Engineer: The target is a carrier domain-containing protein from Micromonosporaceae: MSDQVMALAVARVWREVLGMHHAGPHDGFFDLGGDSLVATKLVARLRKELGIQVSLLTIFENPTIAELVDELQVLDELESDAHA

The starting binder is a nanobody: QVQLQESGGGLVQAGGSLRLTCALSERLRGISTLGWFRQPPGKEREFVASLHVTFGTTHYTDSVKGRFTISRDNAENTLYLQMNSLKTEDTAVYYCAARPKRSGRRDREYDYWGQGTQVTVSS

Structure prediction before any mutation:
Amino acid sequence: MSDQVMALAVARVWREVLGMHHAGPHDGFFDLGGDSLVATKLVARLRKELGIQVSLLTIFENPTIAELVDELQVLDELESDAHA
Amino acid sequence: QVQLQESGGGLVQAGGSLRLTCALSERLRGISTLGWFRQPPGKEREFVASLHVTFGTTHYTDSVKGRFTISRDNAENTLYLQMNSLKTEDTAVYYCAARPKRSGRRDREYDYWGQGTQVTVSS
């Protein structure tokens, strides 16, 4: 998956789970009203839609779209290298 | 590893313009953010500007807003700092830097640095 396609997909799911259509890439998930339950929904959707092994801890450590996209791009790259 | 090399520094009169260039290695895939820092004489290194690689968002320290522009040329793998309306207080060694994407890391620090280029603004 290209970096741009992943960034758009993650941003869409992140915004949808929070109900925040205009959250910027540096806005905080938990600052905008997210909590552990909403973060669990985000993890579930990211796993289903992106097929990447992502954890709840990943969300807590990367609470903005930009941080999360950076982390997931690293994880996706590692998974691709393992299958190559 | 990313390698960074600045160029374009020099002596310029106040009110003038200068464009700094930072040549980047081929390995941008692991880089989250590119930045410019500066170290004025007798002072600690300070943040100037940053650019997020994936989203293209930029951030500037207040003292340079409206005068400096950070940009990147993807085809040339090059980071720029366009500096307009230069002031004597802009005199510093300017560094380009890169922050890696986070994986297994506990911090979000800039790990990769150029050697710096001198900018001297005379009145």

Numbering each chain sequentially, how does it sit?

Analyst: It covers an acidic, largely helical surface. In CDR1, Arg29 forms a salt bridge with the target's Glu77, and Ser32 hydrogen-bonds to its Asp70. CDR2 lies against the target's Pro25, His26 and Ala66, while CDR3 brings Lys101 and Arg108 to acidic partners. All structures and outcomes here are computed, not measured.

Engineer: Take R99I+S103K+R106T. Neither arginine has a steady contact, and Ser103 rests on the target's Val74. Is the variant predicted to be a stronger binder?

Analyst: Yes, stronger, and it becomes the best design so far. Thr106 settles against the target's Glu61, Lys103 grazes its Glu71, Val74 and Leu78, and Ile99 makes no lasting contact. Arg29 gains a salt bridge to the target's Asp3. The new contacts may help, though no single mutation can be credited.

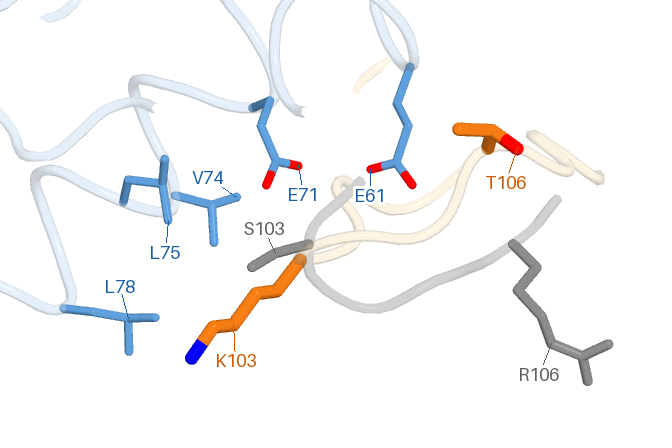
S103K and R106T near the target's Glu61, Glu71 and Val74, with old side chains gray, new ones orange and target residues blue. Each close-up shows one of several predicted models, with close polar atoms joined by dashes; the text counts only contacts that most of the models share.

Engineer: In S32H+H52I+R108Q, Ser32 and His52 start out hydrogen-bonded to the target's Asp70, and Arg108 holds its Glu61 backbone, Asn62 and Glu67. Does this leave predicted binding unchanged?

Analyst: No, it falls sharply, and no reliable pose emerges. Isoleucine's side chain cannot hydrogen-bond and glutamine cannot form a salt bridge, so several polar anchors probably fail together.

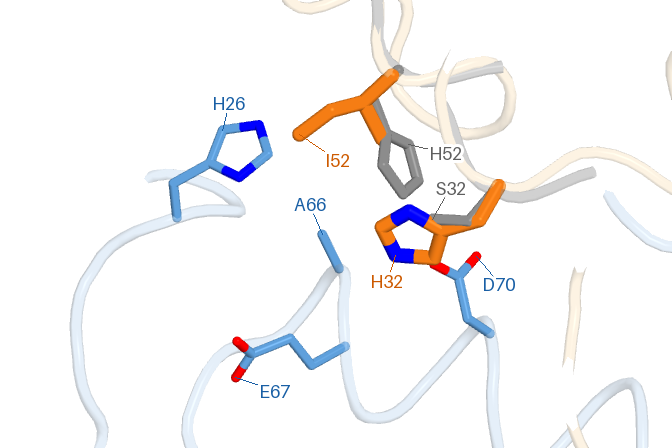
H52I and S32H overlaid on the earlier pose, near the target's His26 and Asp70.

Engineer: S32E+T54F+G104L changes Ser32 again, along with Thr54, which brushes the target's Val69 and Gln73, and Gly104, whose backbone bonds to its Glu71. Is the modelled binding tighter or looser?

Analyst: Far looser, with no dependable placement. Glutamate may repel the target's Asp70, and the bulky replacements may not fit.

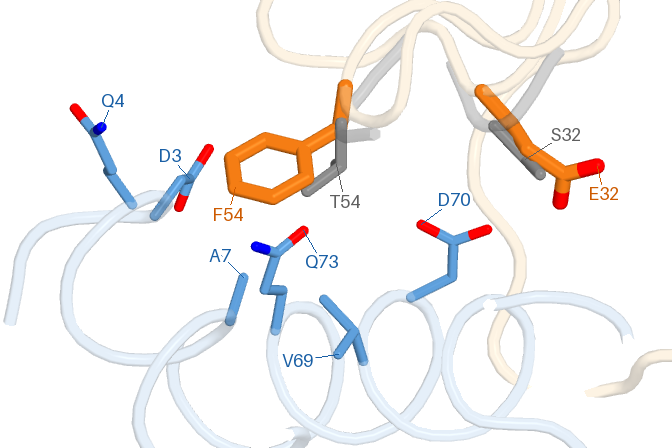
T54F and S32E near the target's Val69, Asp70 and Gln73.

Engineer: S32D+R102E+R108K alters the partners of the target's Asp70 and Glu67, plus Arg102, which skims its Glu71. Should we expect a stronger binder?

Analyst: No, a much weaker one is predicted, and its pose is uncertain. The added acids probably suit this acidic surface poorly, and lysine lacks arginine's broad hydrogen-bonding head.

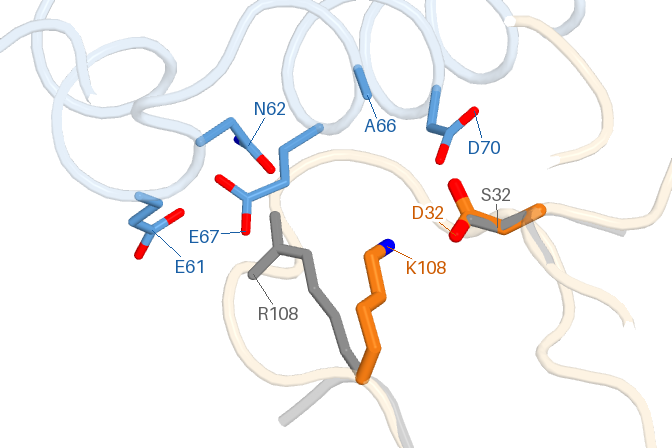
R108K and S32D overlaid on the earlier pose, near the target's Glu67 and Asp70.

Engineer: What about T57S+K103R+T106G? Thr57 lies on the target's Pro25 and His26, bonding to the latter. Lys103 touches only lightly, and Thr106 leans on the target's Glu61. Does computed binding stay the same?

Analyst: No, it goes down. Arg103 packs against the target's Glu71 and Leu75, but Ser57 keeps only the hydrogen bond and Gly106 loses contact. The links from Arg29 to the target's Asp3 and from Arg108 to its Glu61 also go. Trimming the threonines may cost useful support.

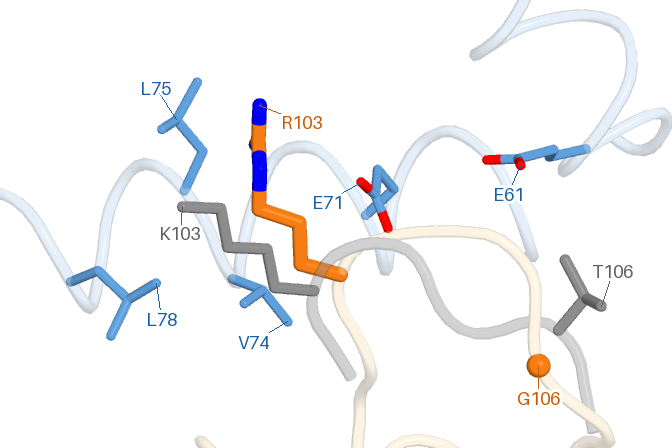
K103R and T106G near the target's Glu61, Glu71 and Leu75.

Engineer: In R29V+K103F+G104N, Arg29 begins paired with the target's Asp3 and Glu77, while Lys103 and Gly104 sit by its Glu71. Tighter or looser in the prediction?

Analyst: Looser. Phe103 spreads over the target's Val74, Leu75 and Leu78, and Asn104 keeps the backbone bond, but Val29 forms no salt bridges. Lys101 picks up the target's Asp3. The extra hydrophobic contact apparently fails to offset the other changes.

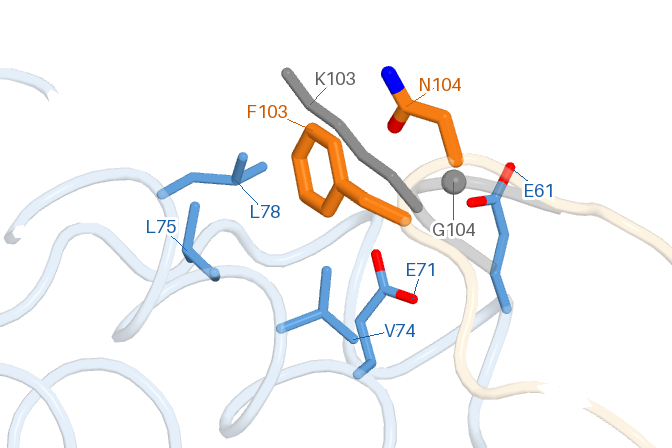
K103F and G104N near the target's Glu71, Val74 and Leu75.

Engineer: T54S+K103L+R108S replaces the lightly touching Thr54 and Lys103, and Arg108 with its bonds to the target's Glu61, Asn62 and Glu67. Is it predicted to bind more strongly?

Analyst: No, far more weakly. Ser54 bonds to the target's Gln73, Leu103 covers its Val74 and Leu75, and Arg105 takes over its Glu61 from Thr106. Ser108 holds nothing steadily, however, and losing arginine's network is the likeliest cost.

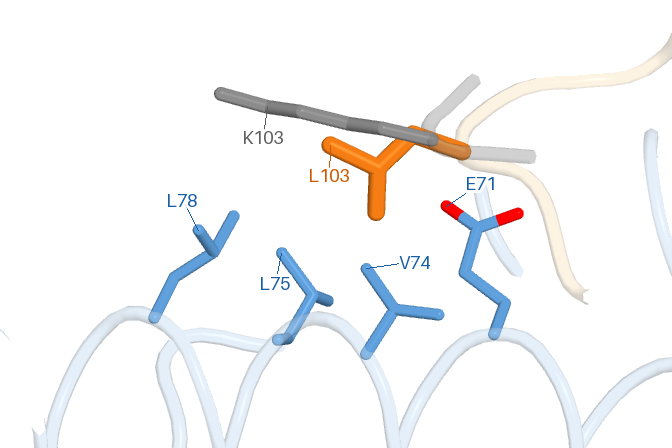
K103L near the target's Glu71, Val74 and Leu75.

Engineer: R29I+S32R+G104D changes the residues bonded to the target's Asp3 and Glu77, its Asp70 and its Glu71, respectively. Is predicted binding unaffected?

Analyst: No, it drops steeply, leaving no trustworthy pose. Arginine should complement the target's Asp70 in charge, so size may be the trouble at position 32. Asp104 could also repel the target's Glu71.

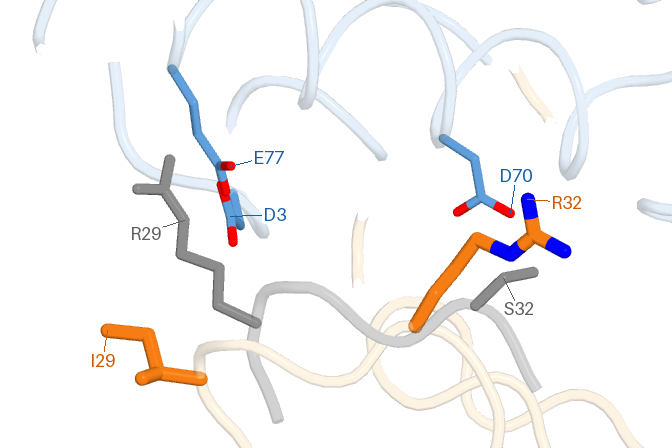
R29I and S32R near the target's Asp3, Asp70 and Glu77.

Engineer: Consider R29N+R102H+T106H, starting from Arg29's salt bridges, Arg102's glancing contact with the target's Glu71, and Thr106 on its Glu61. Tighter or looser than the best design so far?

Analyst: Looser, by prediction. Asn29, His102 and His106 only graze the target's Glu77, Glu71 and Glu61, respectively. Less positive charge and poorer packing may both contribute.

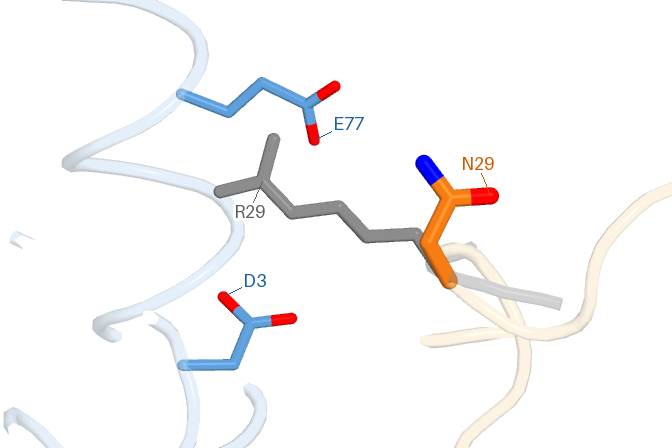
R29N near the target's Asp3 and Glu77.

Engineer: R29Y+H52N+R108H replaces both salt-bridging arginines and His52, which lies against the target's His26 and Ala66 and bonds to its Asp70. Is the modelled binder stronger?

Analyst: No, much weaker, and it cannot be placed reliably. Histidine is shorter than arginine and mostly neutral, so it probably cannot hold the target's Glu67, though the other mutations may matter too.

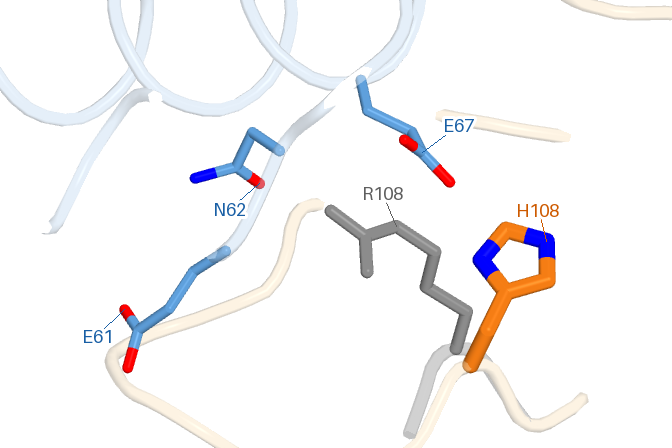
R108H overlaid on the earlier pose, near the target's Glu61, Asn62 and Glu67.

Engineer: For S32K+K103F+G104V, Ser32 starts on the target's Asp70, with Lys103 and Gly104 at its Glu71. Does predicted binding hold steady?

Analyst: No, it falls a long way, without a credible pose. Phe103 allowed a pose earlier, so suspicion falls on crowding by Lys32 or by the branched Val104.

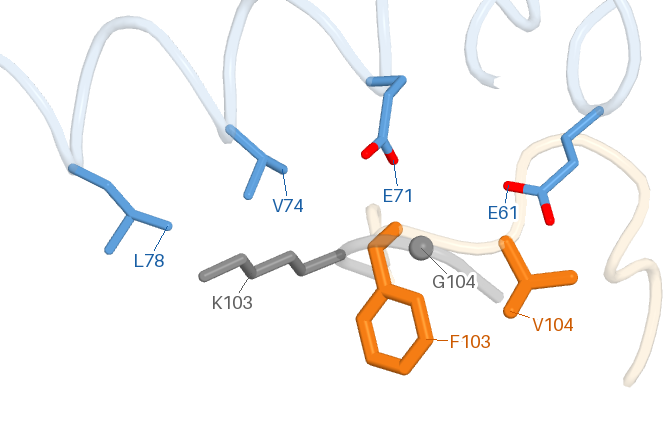
K103F and G104V overlaid on the earlier pose, near the target's Glu71 and Val74.

Engineer: In L28I+R29L+T106P, Leu28 has no lasting contact, Arg29 has its salt bridges, and Thr106 rests on the target's Glu61. Do you expect tighter or looser binding?

Analyst: Much looser, in the model. Ile28 makes no steady contact, Leu29 just reaches the target's Asp3, and Pro106 skims its Glu61. Arg108 loses its bond to that glutamate's backbone, so proline may be distorting CDR3.

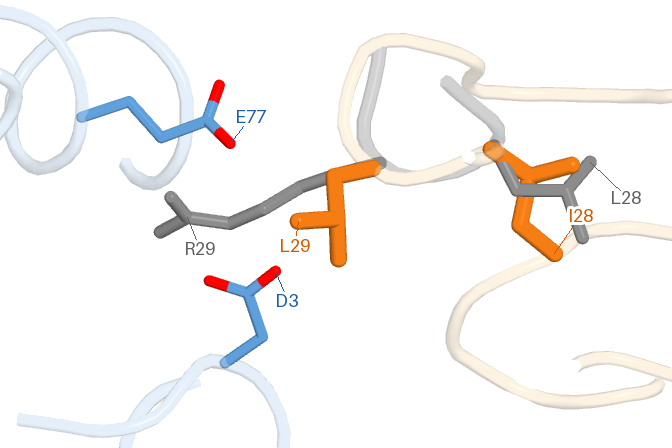
R29L and L28I near the target's Asp3 and Glu77.

Engineer: Take F55M+R102K+R105N. Phe55 covers the target's Ala7, Pro25, Ile65, Ala66 and Val69, Arg102 brushes its Glu71, and Arg105 has no steady partner. Is this predicted to be stronger?

Analyst: Yes, and it becomes the best design so far. Met55 packs only on the target's Pro25 and Ala66, while Thr54 settles onto its Val69. Lys102 and Asn105 lightly touch its Glu71, and Lys101 stops packing on its Val74. These contacts don't clearly explain the gain.

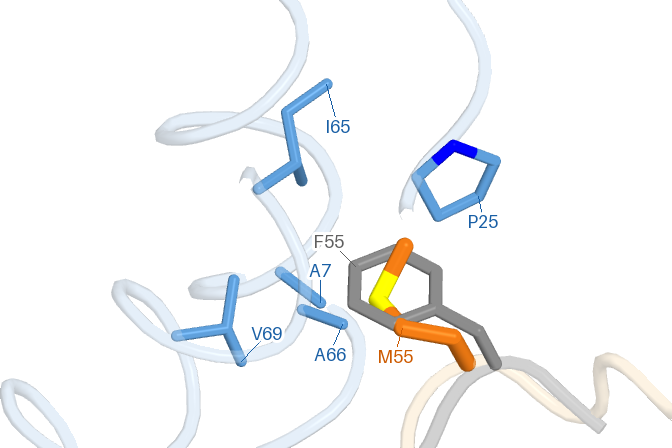
F55M near the target's Pro25, Ala66 and Val69.

Engineer: From there, S32T+T57V+R108K alters the residues bonded to the target's Asp70, His26 and Glu67. Is computed binding unchanged?

Analyst: No, it drops heavily and the pose becomes unreliable. Valine lacks the hydroxyl that suits the target's His26, threonine adds bulk at position 32, and lysine may not reproduce Arg108's bonds. Even conservative swaps seem costly when combined here.

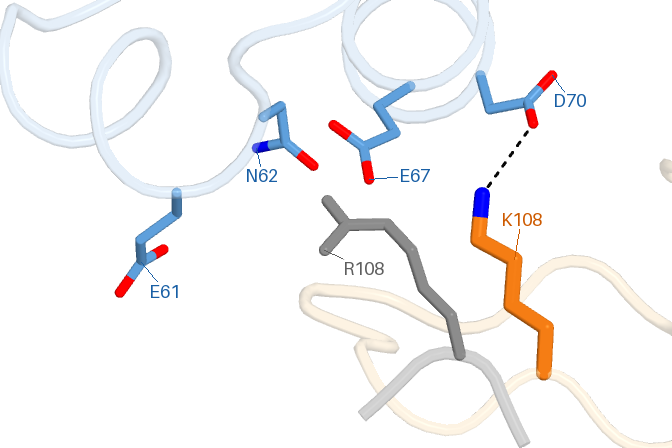
R108K near the target's Glu61, Asn62 and Glu67.

Engineer: R29S+M55F+K102R replaces Arg29, now paired with the target's Asp3, and reverts Met55, on its Pro25 and Ala66, and Lys102, near its Glu71. Tighter or looser?

Analyst: Neither; predicted affinity about matches the best design so far, which stays. Ser29 hardly touches the target's Asp3, Phe55 regains its wider footprint, and Thr54 stops packing on the target's Val69. Arg29 therefore looks dispensable in this combination. Asn105 may matter, since both designs share it, but it is never changed alone.

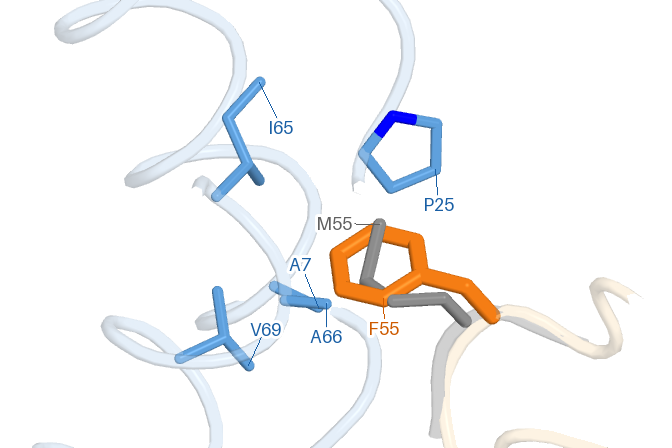
M55F near the target's Pro25, Ile65 and Val69.

Engineer: In T57S+G104R+N105S, Thr57 starts on the target's Pro25 and His26, Gly104 bonds to its Glu71, and Asn105 grazes that residue. Is the variant predicted to bind more strongly?

Analyst: No, far more weakly. Ser57 keeps its hydrogen bond but loses its packing, Arg104 and Ser105 make no steady contact, and Arg108 releases the target's Glu61. Replacing glycine may reshape the loop.

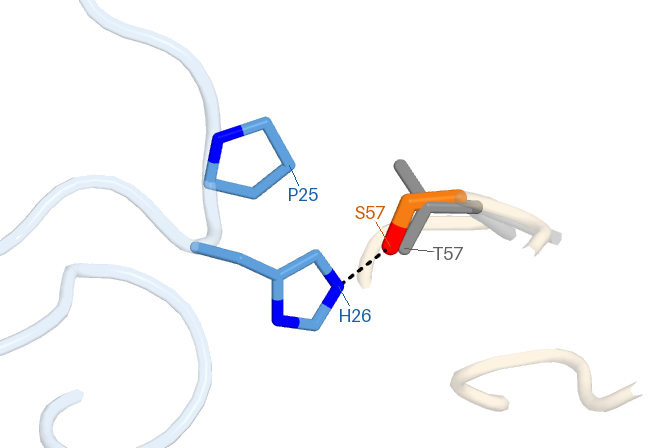
T57S near the target's Pro25 and His26.

Engineer: Which design comes out best overall?

Analyst: The one carrying F55M+R99I+R102K+S103K+R105N+R106T, predicted to bind far better than the start: QVQLQESGGGLVQAGGSLRLTCALSERLRGISTLGWFRQPPGKEREFVASLHVTMGTTHYTDSVKGRFTISRDNAENTLYLQMNSLKTEDTAVYYCAAIPKKKGNTDREYDYWGQGTQVTVSS

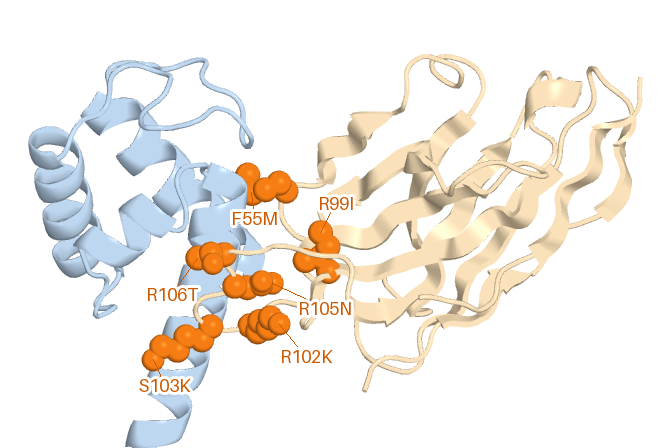
The final complex, with the target pale blue, the binder pale orange and the changed side chains as orange spheres.

Engineer: What does this target want from a binder?

Analyst: The predictions favor a polar core, though grouped mutations leave individual roles inferred. Keep a small Ser32 and His52 at the target's Asp70, Arg108 across its Glu61, Asn62 and Glu67, and Gly104 for the backbone bond to its Glu71. Lys101 and Thr54 bond to the target's Gln73, and threonines at 57 and 106 suit its His26 and Glu61. Position 55 takes methionine or phenylalanine against the target's Pro25 and Ala66, and position 29 appears more negotiable.

The predictions disfavor enlarging Ser32 or Gly104, replacing Arg108, adding acids near this acidic surface, and giving up polar anchors for extra hydrophobic contact at position 103.